# Nanobody variants against a bacterial antibiotic biosynthesis monooxygenase

The target is a bacterial antibiotic biosynthesis monooxygenase.

Target sequence: MLKRIWRGWTTPANADAYEELLRSTIFPGIKDRAIPGFVAIELLRRPLDTEVEFVTMMTFTDDNAVINFAGPSKEAVVPPAARKLLSRYETHAAQYELRIG

Starting nanobody, numbered sequentially: QVQLQESGGGLVQAGGSLRLSCTTSGFTFSNYIMSWFRQAPGEEREFVGAITGSIGITDYADSVEGRFTISRDNAKNTFYLQMNSLKTEDTAVYYCARMLFPTIREDPGKMYDVWGQGTQVTVSS

This is the structural model for those sequences.
């Protein structure tokens, strides 16, 4: 099992709209693709002093499943609607082997 | 079967208005980002704007900002492009498309997996 972790940040004013975009549009759209080896997607949220941090955590069966999702590139593609809400975001996601879980 | 069908194109004088429709079927409309593109002869397809299916957040290309408005009717599985203050440079075939997220960066032509057939908009001077 592999974890793919990607972080983005919003202003406090945009945080609820960004979370709702993910809940109602982005995450359902990913699930509708029925990507081979995709297991789960989760969202974590943490307020900071001037920003709100979001972590998107995806679970895949193996590296081929991650390639089916994102291709060989590590860069995250931010859709137009999400781009309006994010203040900044990582250009690459991190990939981890799940050892205990 | 996933389908997109544009309608509402035609001939209009500069300064005029036109409303395009994109009727969708075969998928849960609210789970996707839907977009309008256009292509003039001899040019590449150009992004016009996008709307989220569920919460209605919109985004527009700079060239159309303030003149074009995208809206949706979830009950009819339809989204619209209202084009106001039309210019001759808006003449193009207009396409609706469903965004595939995430995209495969090595093949940007696959960012949108389903396209309509296109509808012609001609703006005369």
């Amino acid at each position: 099992m592999l974890k793919r972790i990607w972080r983005g940040w919003t202003t406090p004013a945009n945080a609820d709209a960004y979370e709702e975009l993910l809940r109602s549009t982005i995450f359902p759209g990913i699930k509708d693709r029925a990507i081979p080896g995709f297991v789960a997607i989760e969202l974590l949220r943490r307020p900071l002093d001037t920003e709100v941090e979001f972590v998107t955590m995806m679970t895949f069966t193996d590296d081929n499943a991650v390639i089916n999702f994102a291709g060989p590139s590590k860069e995250a593609v931010v859709p137009p609607a999400a781009r309006k809400l994010l203040s900044r975001y990582e250009t690459h996601a991190a990939q981890y082997e799940l050892r205990i879980g | 079967q996933v389908q997109l069908q544009e309608s509402g194109g035609g001939l209009v004088q500069a300064g005029g208005s036109l409303r395009l429709s994109c009727t969708t079927s075969g998928f849960t409309f609210s789970n996707y980002i839907m977009s309008w593109f256009r292509q003039a002869p001899g040019e590449e397809r150009e992004f016009v704007g996008a709307i989220t299916g569920s919460i209605g957040i919109t985004d527009y290309a700079d060239s159309v900002e303030g003149r074009f408005t995208i809206s949706r009717d979830n009950a009819k599985n339809t989204f619209y492009l209202q084009m106001n203050s039309l210019k001759t440079e808006d003449t193009a075939v207009y396409y609706c498309a469903r965004m595939l997220f995430p995209t495969i960066r090595e093949d940007p032509g696959k960012m949108y997996d389903v396209w309509g057939q296109g509808t012609q908009v001609t703006v005369s001077s």

Nothing here is measured experimentally: structures and binding effects alike are computational predictions.

## 1. L100I

Against the target, L100I makes for a binder of about the same predicted strength. Leucine in the binder's CDR3 loop rests against target R33, whereas isoleucine finds no lasting partner, so this contact seems dispensable. The starting design remains the baseline, the best design so far.

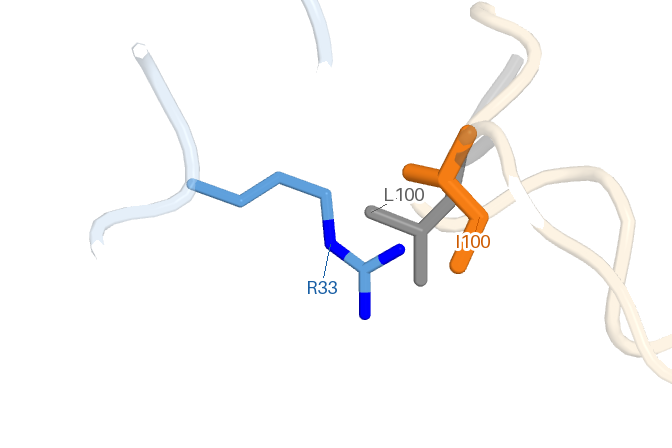
L100I beside target R33, with the old side chain gray, the new one orange and the target blue. Dashes in these pictures mark polar contacts in a single prediction; the text counts only contacts that most of the models share.

## 2. Y32R and I55S

Y32R and I55S together are expected to lower affinity sharply. In the baseline, CDR1's Y32 hydrogen-bonds to target D32, and CDR2's I55 lies against the target helix at E20 and L21. The variant cannot be placed reliably on the target. Serine may offer too little nonpolar surface, but either replacement could be responsible, and neither is kept.

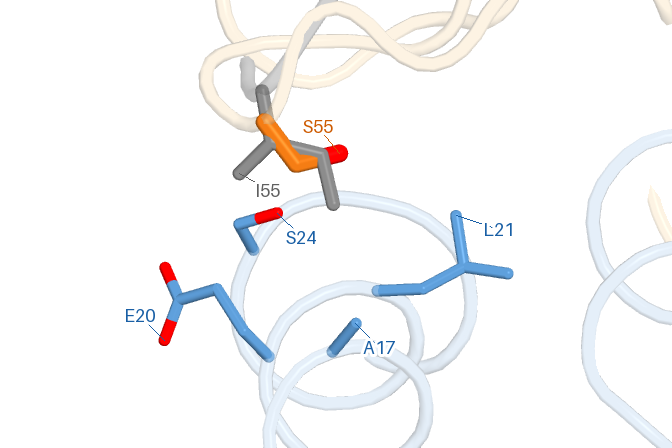
I55S near target A17, E20, L21 and S24.

## 3. I55R

The binder bearing I55R is predicted to stick far less well than the baseline, which stays. No dependable bound arrangement emerges. Although arginine might seem a partner for target E20, the result suggests that covering the hydrophobic L21 matters more.

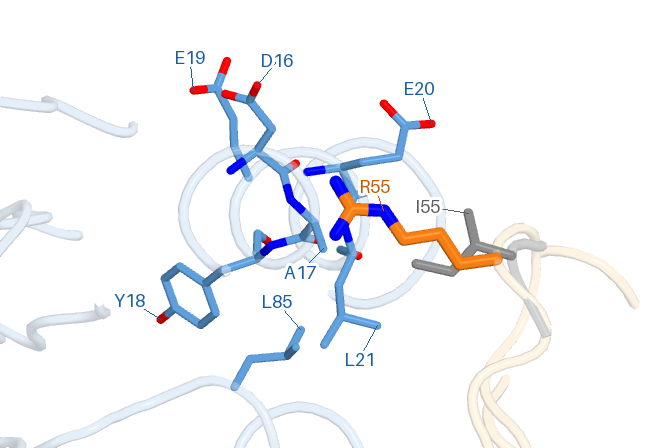
I55R laid onto the baseline's pose, with target residues including A17, E20, L21 and L85.

## 4. D59N

The prediction is that D59N leaves binding essentially unchanged. Aspartate in CDR2 leans on target P80 and K84, which asparagine only grazes. Binder T103 meanwhile gains a backbone hydrogen bond with target V77. The negative charge appears unnecessary, and the baseline stands.

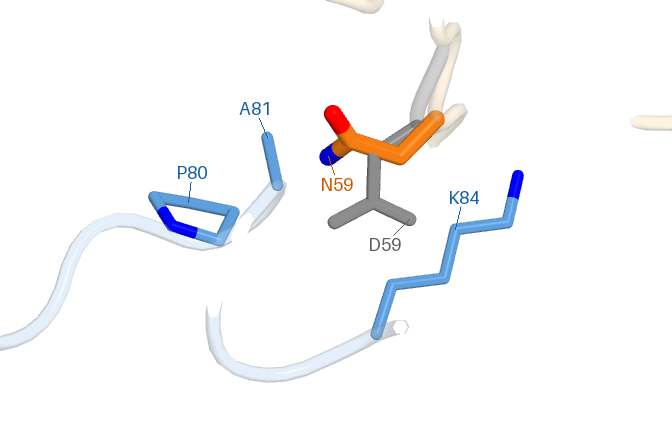
D59N beside target P80, A81 and K84.

## 5. I33H

I33H makes for a far weaker predicted binder and is dropped. Isoleucine in CDR1 touches the nonpolar target residues I26 and P79, while the variant has no trustworthy pose. A flat, polar ring probably suits this patch poorly.

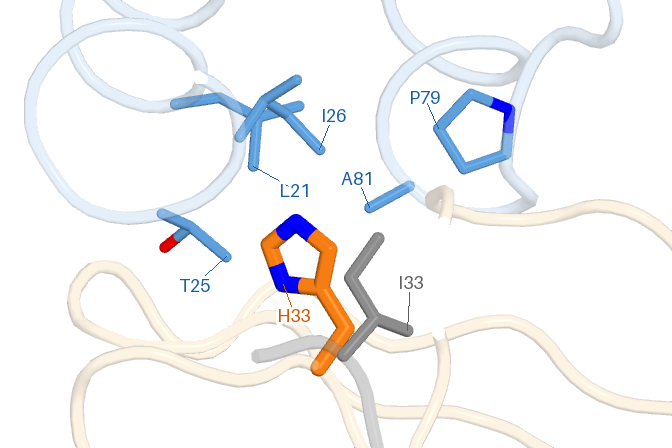
I33H laid onto the baseline's pose, near target L21, T25, I26, P79 and A81.

## 6. S30D

S30D is expected to leave affinity intact. Both serine and aspartate at this CDR1 position merely skim target S24 and T25, so the added charge probably has little to act on. The baseline is unchanged.

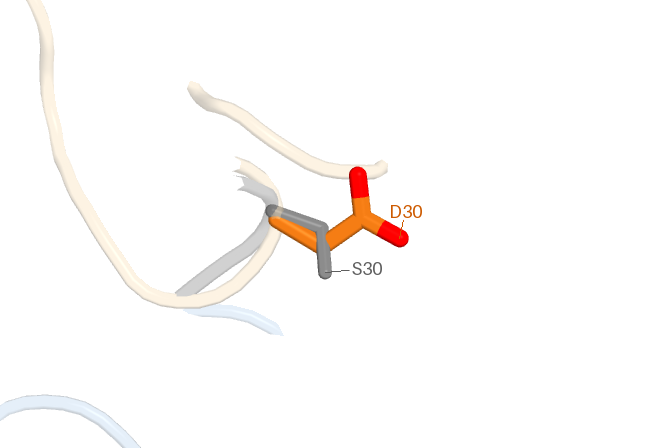
S30D, with no target residue close enough to be drawn.

## 7. N31H and T103F

The binder bearing N31H and T103F is predicted to hold the target better than the baseline. In CDR1, histidine preserves asparagine's contact with target P28 and hydrogen bond to D32, and adds packing against D32, although binder Y32 loses its bond there. In CDR3, phenylalanine meets target V77 as threonine does. The rings may bury more surface, but their contributions cannot be separated. Both enter the baseline.

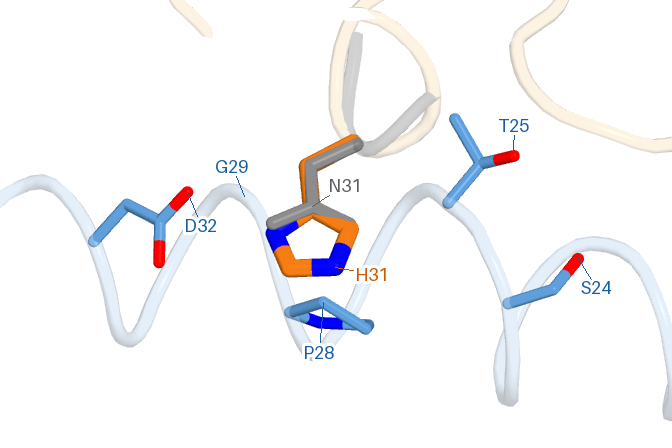
N31H near target S24, T25, P28, G29 and D32.

## 8. H31T and I55G

H31T with I55G greatly weakens computed binding, and both are discarded. Threonine reaches target P28 but not D32, and glycine gives up target E20 and L21. Binder I33 also parts from target I26 and P79. The result fits a need for hydrophobic bulk at binder position 55, though both replacements may contribute.

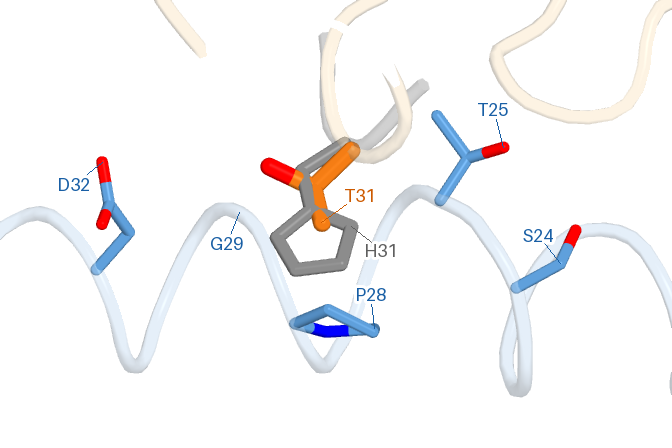
H31T near target S24, T25, P28, G29 and D32.

## 9. H31N and L100D

H31N and L100D make for a much poorer binder in the prediction. Asparagine retains target P28 but loses D32. Aspartate trades leucine's packing against target R33 for a salt bridge, while binder E106 loses its hydrogen bonding to target S73. The salt bridge may not repay the cost of stripping water from the charges, although L100D is not tested alone. The baseline stays.

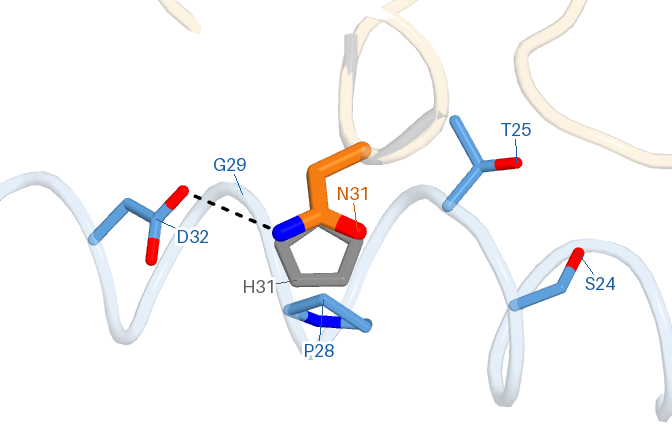
H31N near target S24, T25, P28, G29 and D32.

## 10. S54K and D59F

S54K and D59F, both in CDR2, are expected to lower affinity. Lysine forms a salt bridge with target E20, but the hydrogen bonds to S24 and T25 disappear. Phenylalanine extends aspartate's contact with target P80 to A81 and K84, yet binder I33 loses target I26 and P79. The larger side chains may shift the binder off that patch. Neither is kept.

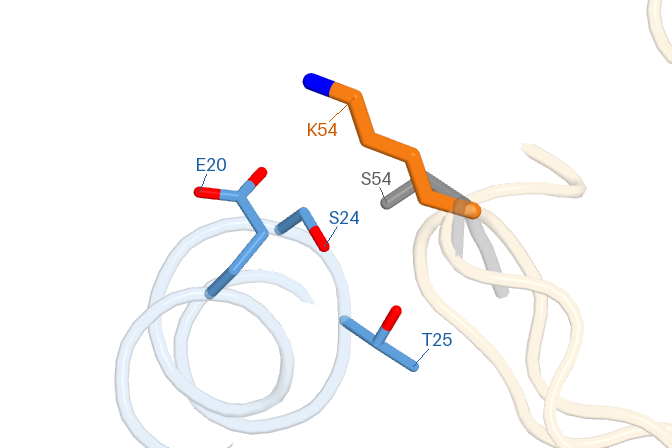
S54K beside target E20, S24 and T25.

## 11. H31N and P102G

The binder bearing H31N and P102G is predicted to stick about as well as the baseline, which is retained. Asparagine again loses target D32. In CDR3, glycine loosens proline's contact with target F69, while binder F103 leaves target V77 and gains backbone hydrogen bonds to R33 and F69. A loss in one loop may offset a gain in the other.

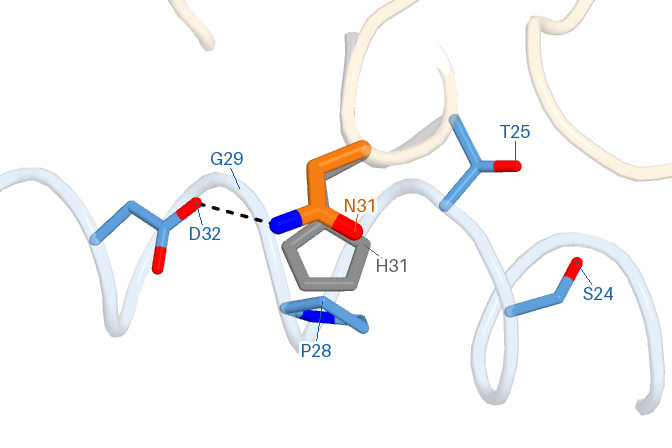
H31N with target S24, T25, P28, G29 and D32.

## 12. F101Y and I104G

The prediction is that F101Y with I104G strengthens binding, and both CDR3 replacements join the baseline. Phenylalanine contacts target I26, I30 and P79 and makes a backbone hydrogen bond to R33, whereas tyrosine only brushes R33. Glycine likewise reduces isoleucine's packing against target G71 to a light touch. These contacts do not explain the gain.

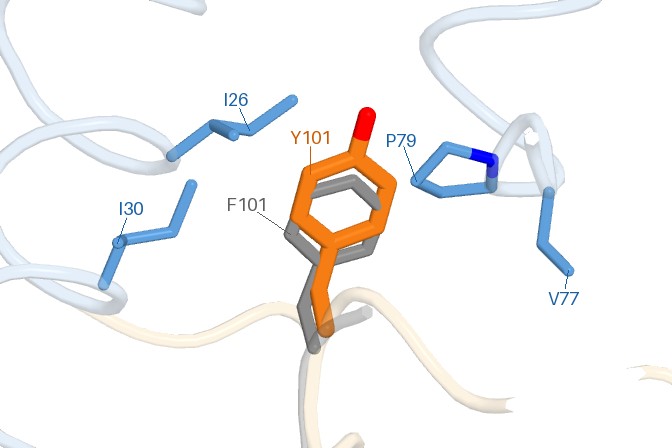
F101Y near target I26, I30, V77 and P79.

## 13. H31L and S54Q

H31L and S54Q make for a weaker predicted binder. Leucine still covers target P28 and D32 but cannot form histidine's hydrogen bond, although binder Y32 regains one to D32. Glutamine touches target S24 without serine's hydrogen bond to it. Either lost bond could matter, and the baseline stands.

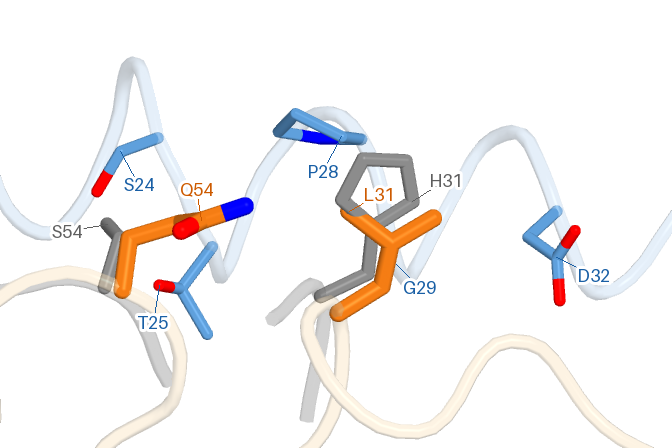
H31L and S54Q near target S24, T25, P28, G29 and D32.

## 14. P102G

P102G alone is expected to raise affinity and is carried forward. Neither proline nor glycine makes much contact here, but neighboring binder F103 now settles against target R33, A70 and G71. Glycine's flexible backbone plausibly lets the loop seat that ring. Variant 11 differs in also carrying H31N and in lacking Y101 and G104, and either difference could explain its neutral result.

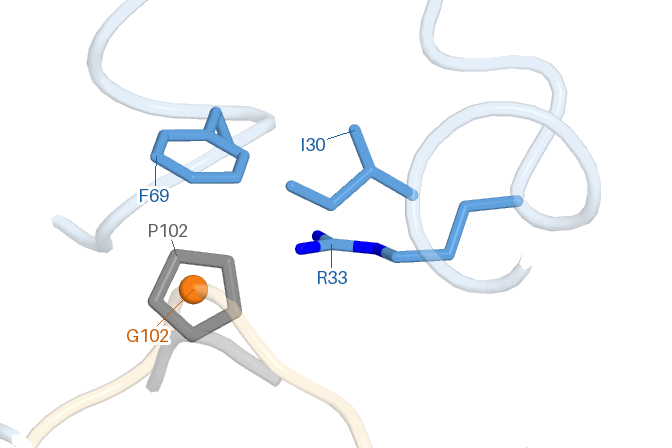
P102G near target I30, R33 and F69.

## 15. L100Q and G102W

The binder bearing L100Q and G102W is predicted to hold less well than the baseline. Glutamine preserves leucine's contact with target R33. Tryptophan adds packing against target R33, N68 and F69, but binder F103 loses R33, A70 and G71, suggesting that one ring displaces the other. Both replacements are dropped.

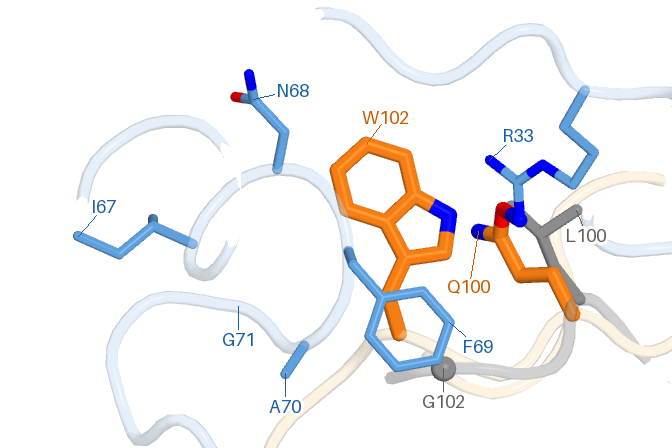
G102W and L100Q with target residues including R33, N68, F69, A70 and G71.

## 16. T52G

T52G strengthens computed binding and enters the baseline. Threonine in CDR2 presses against target L21, which glycine hardly reaches. Elsewhere, binder I33 gains target A81 and binder Y32 bonds to target D32, while binder T58 and Y101 lose target K84 and P79, respectively. Removing the side chain may let CDR1 settle more favorably.

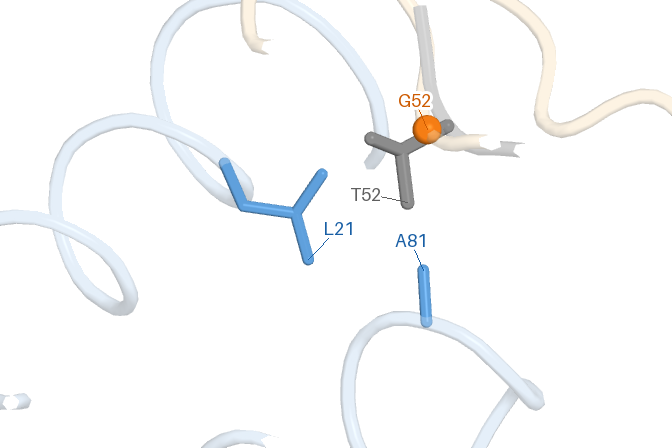
T52G near target L21 and A81.

## 17. G53Q

G53Q makes for a far weaker predicted binder and is not kept. Glycine in CDR2 lightly touches target L21 and T25, and glutamine only grazes T25. Binder Y32, I33 and S54 lose interactions with target D32, A81 and S24, respectively, though binder Y101 gains target F69. The loop probably needs glycine's small size or backbone freedom here.

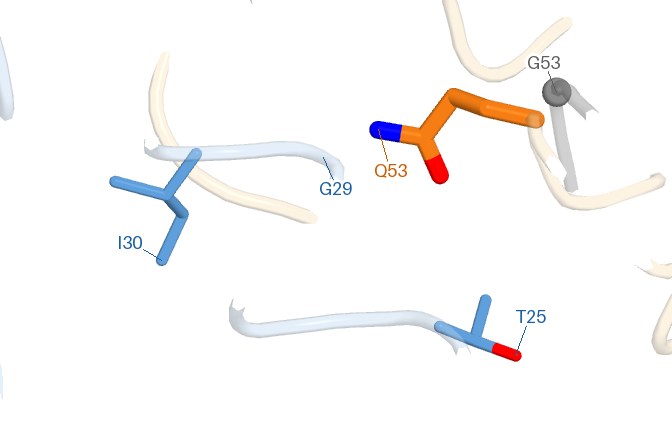
G53Q near target T25, G29 and I30, with the old binder laid onto the new pose.

## The best design and what the predictions favor

Variant 16 is the best overall, with far stronger predicted binding than the start and a confidently modelled interface. It carries N31H, T52G, F101Y, P102G, T103F and I104G.

Final sequence: QVQLQESGGGLVQAGGSLRLSCTTSGFTFSHYIMSWFRQAPGEEREFVGAIGGSIGITDYADSVEGRFTISRDNAKNTFYLQMNSLKTEDTAVYYCARMLYGFGREDPGKMYDVWGQGTQVTVSS

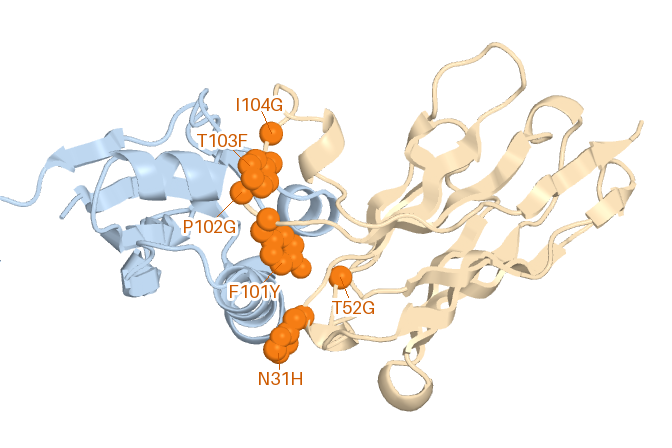
The final complex, with the target pale blue, the binder pale orange and side chains that differ from the start as orange spheres.

The predictions favor hydrophobic side chains at binder positions 33 and 55, with I33 against target I26, P79 and A81, and I55 against target E20 and L21. Binder F47, A50, I57 and M99, never varied here, add nonpolar contact around target P79 to L85.

Along the target helix, they favor well-placed hydrogen bonds, from binder H31 and Y32 to target D32 and from binder S54 to target S24 and T25. In CDR3, they favor aromatic rings beside glycines. In the final model, binder Y101 lies against target T25, I26, G29 and I30, and binder F103 against target R33, A70 and G71, while binder R105 pairs with target E75.

Glycine is preferred at binder positions 52, 53 and 102, apparently because it lets other residues fit. The predictions argue against polar replacements at 33 and 55, bulk at 53 and probably 102, and new salt bridges that come at the expense of existing packing and hydrogen bonds.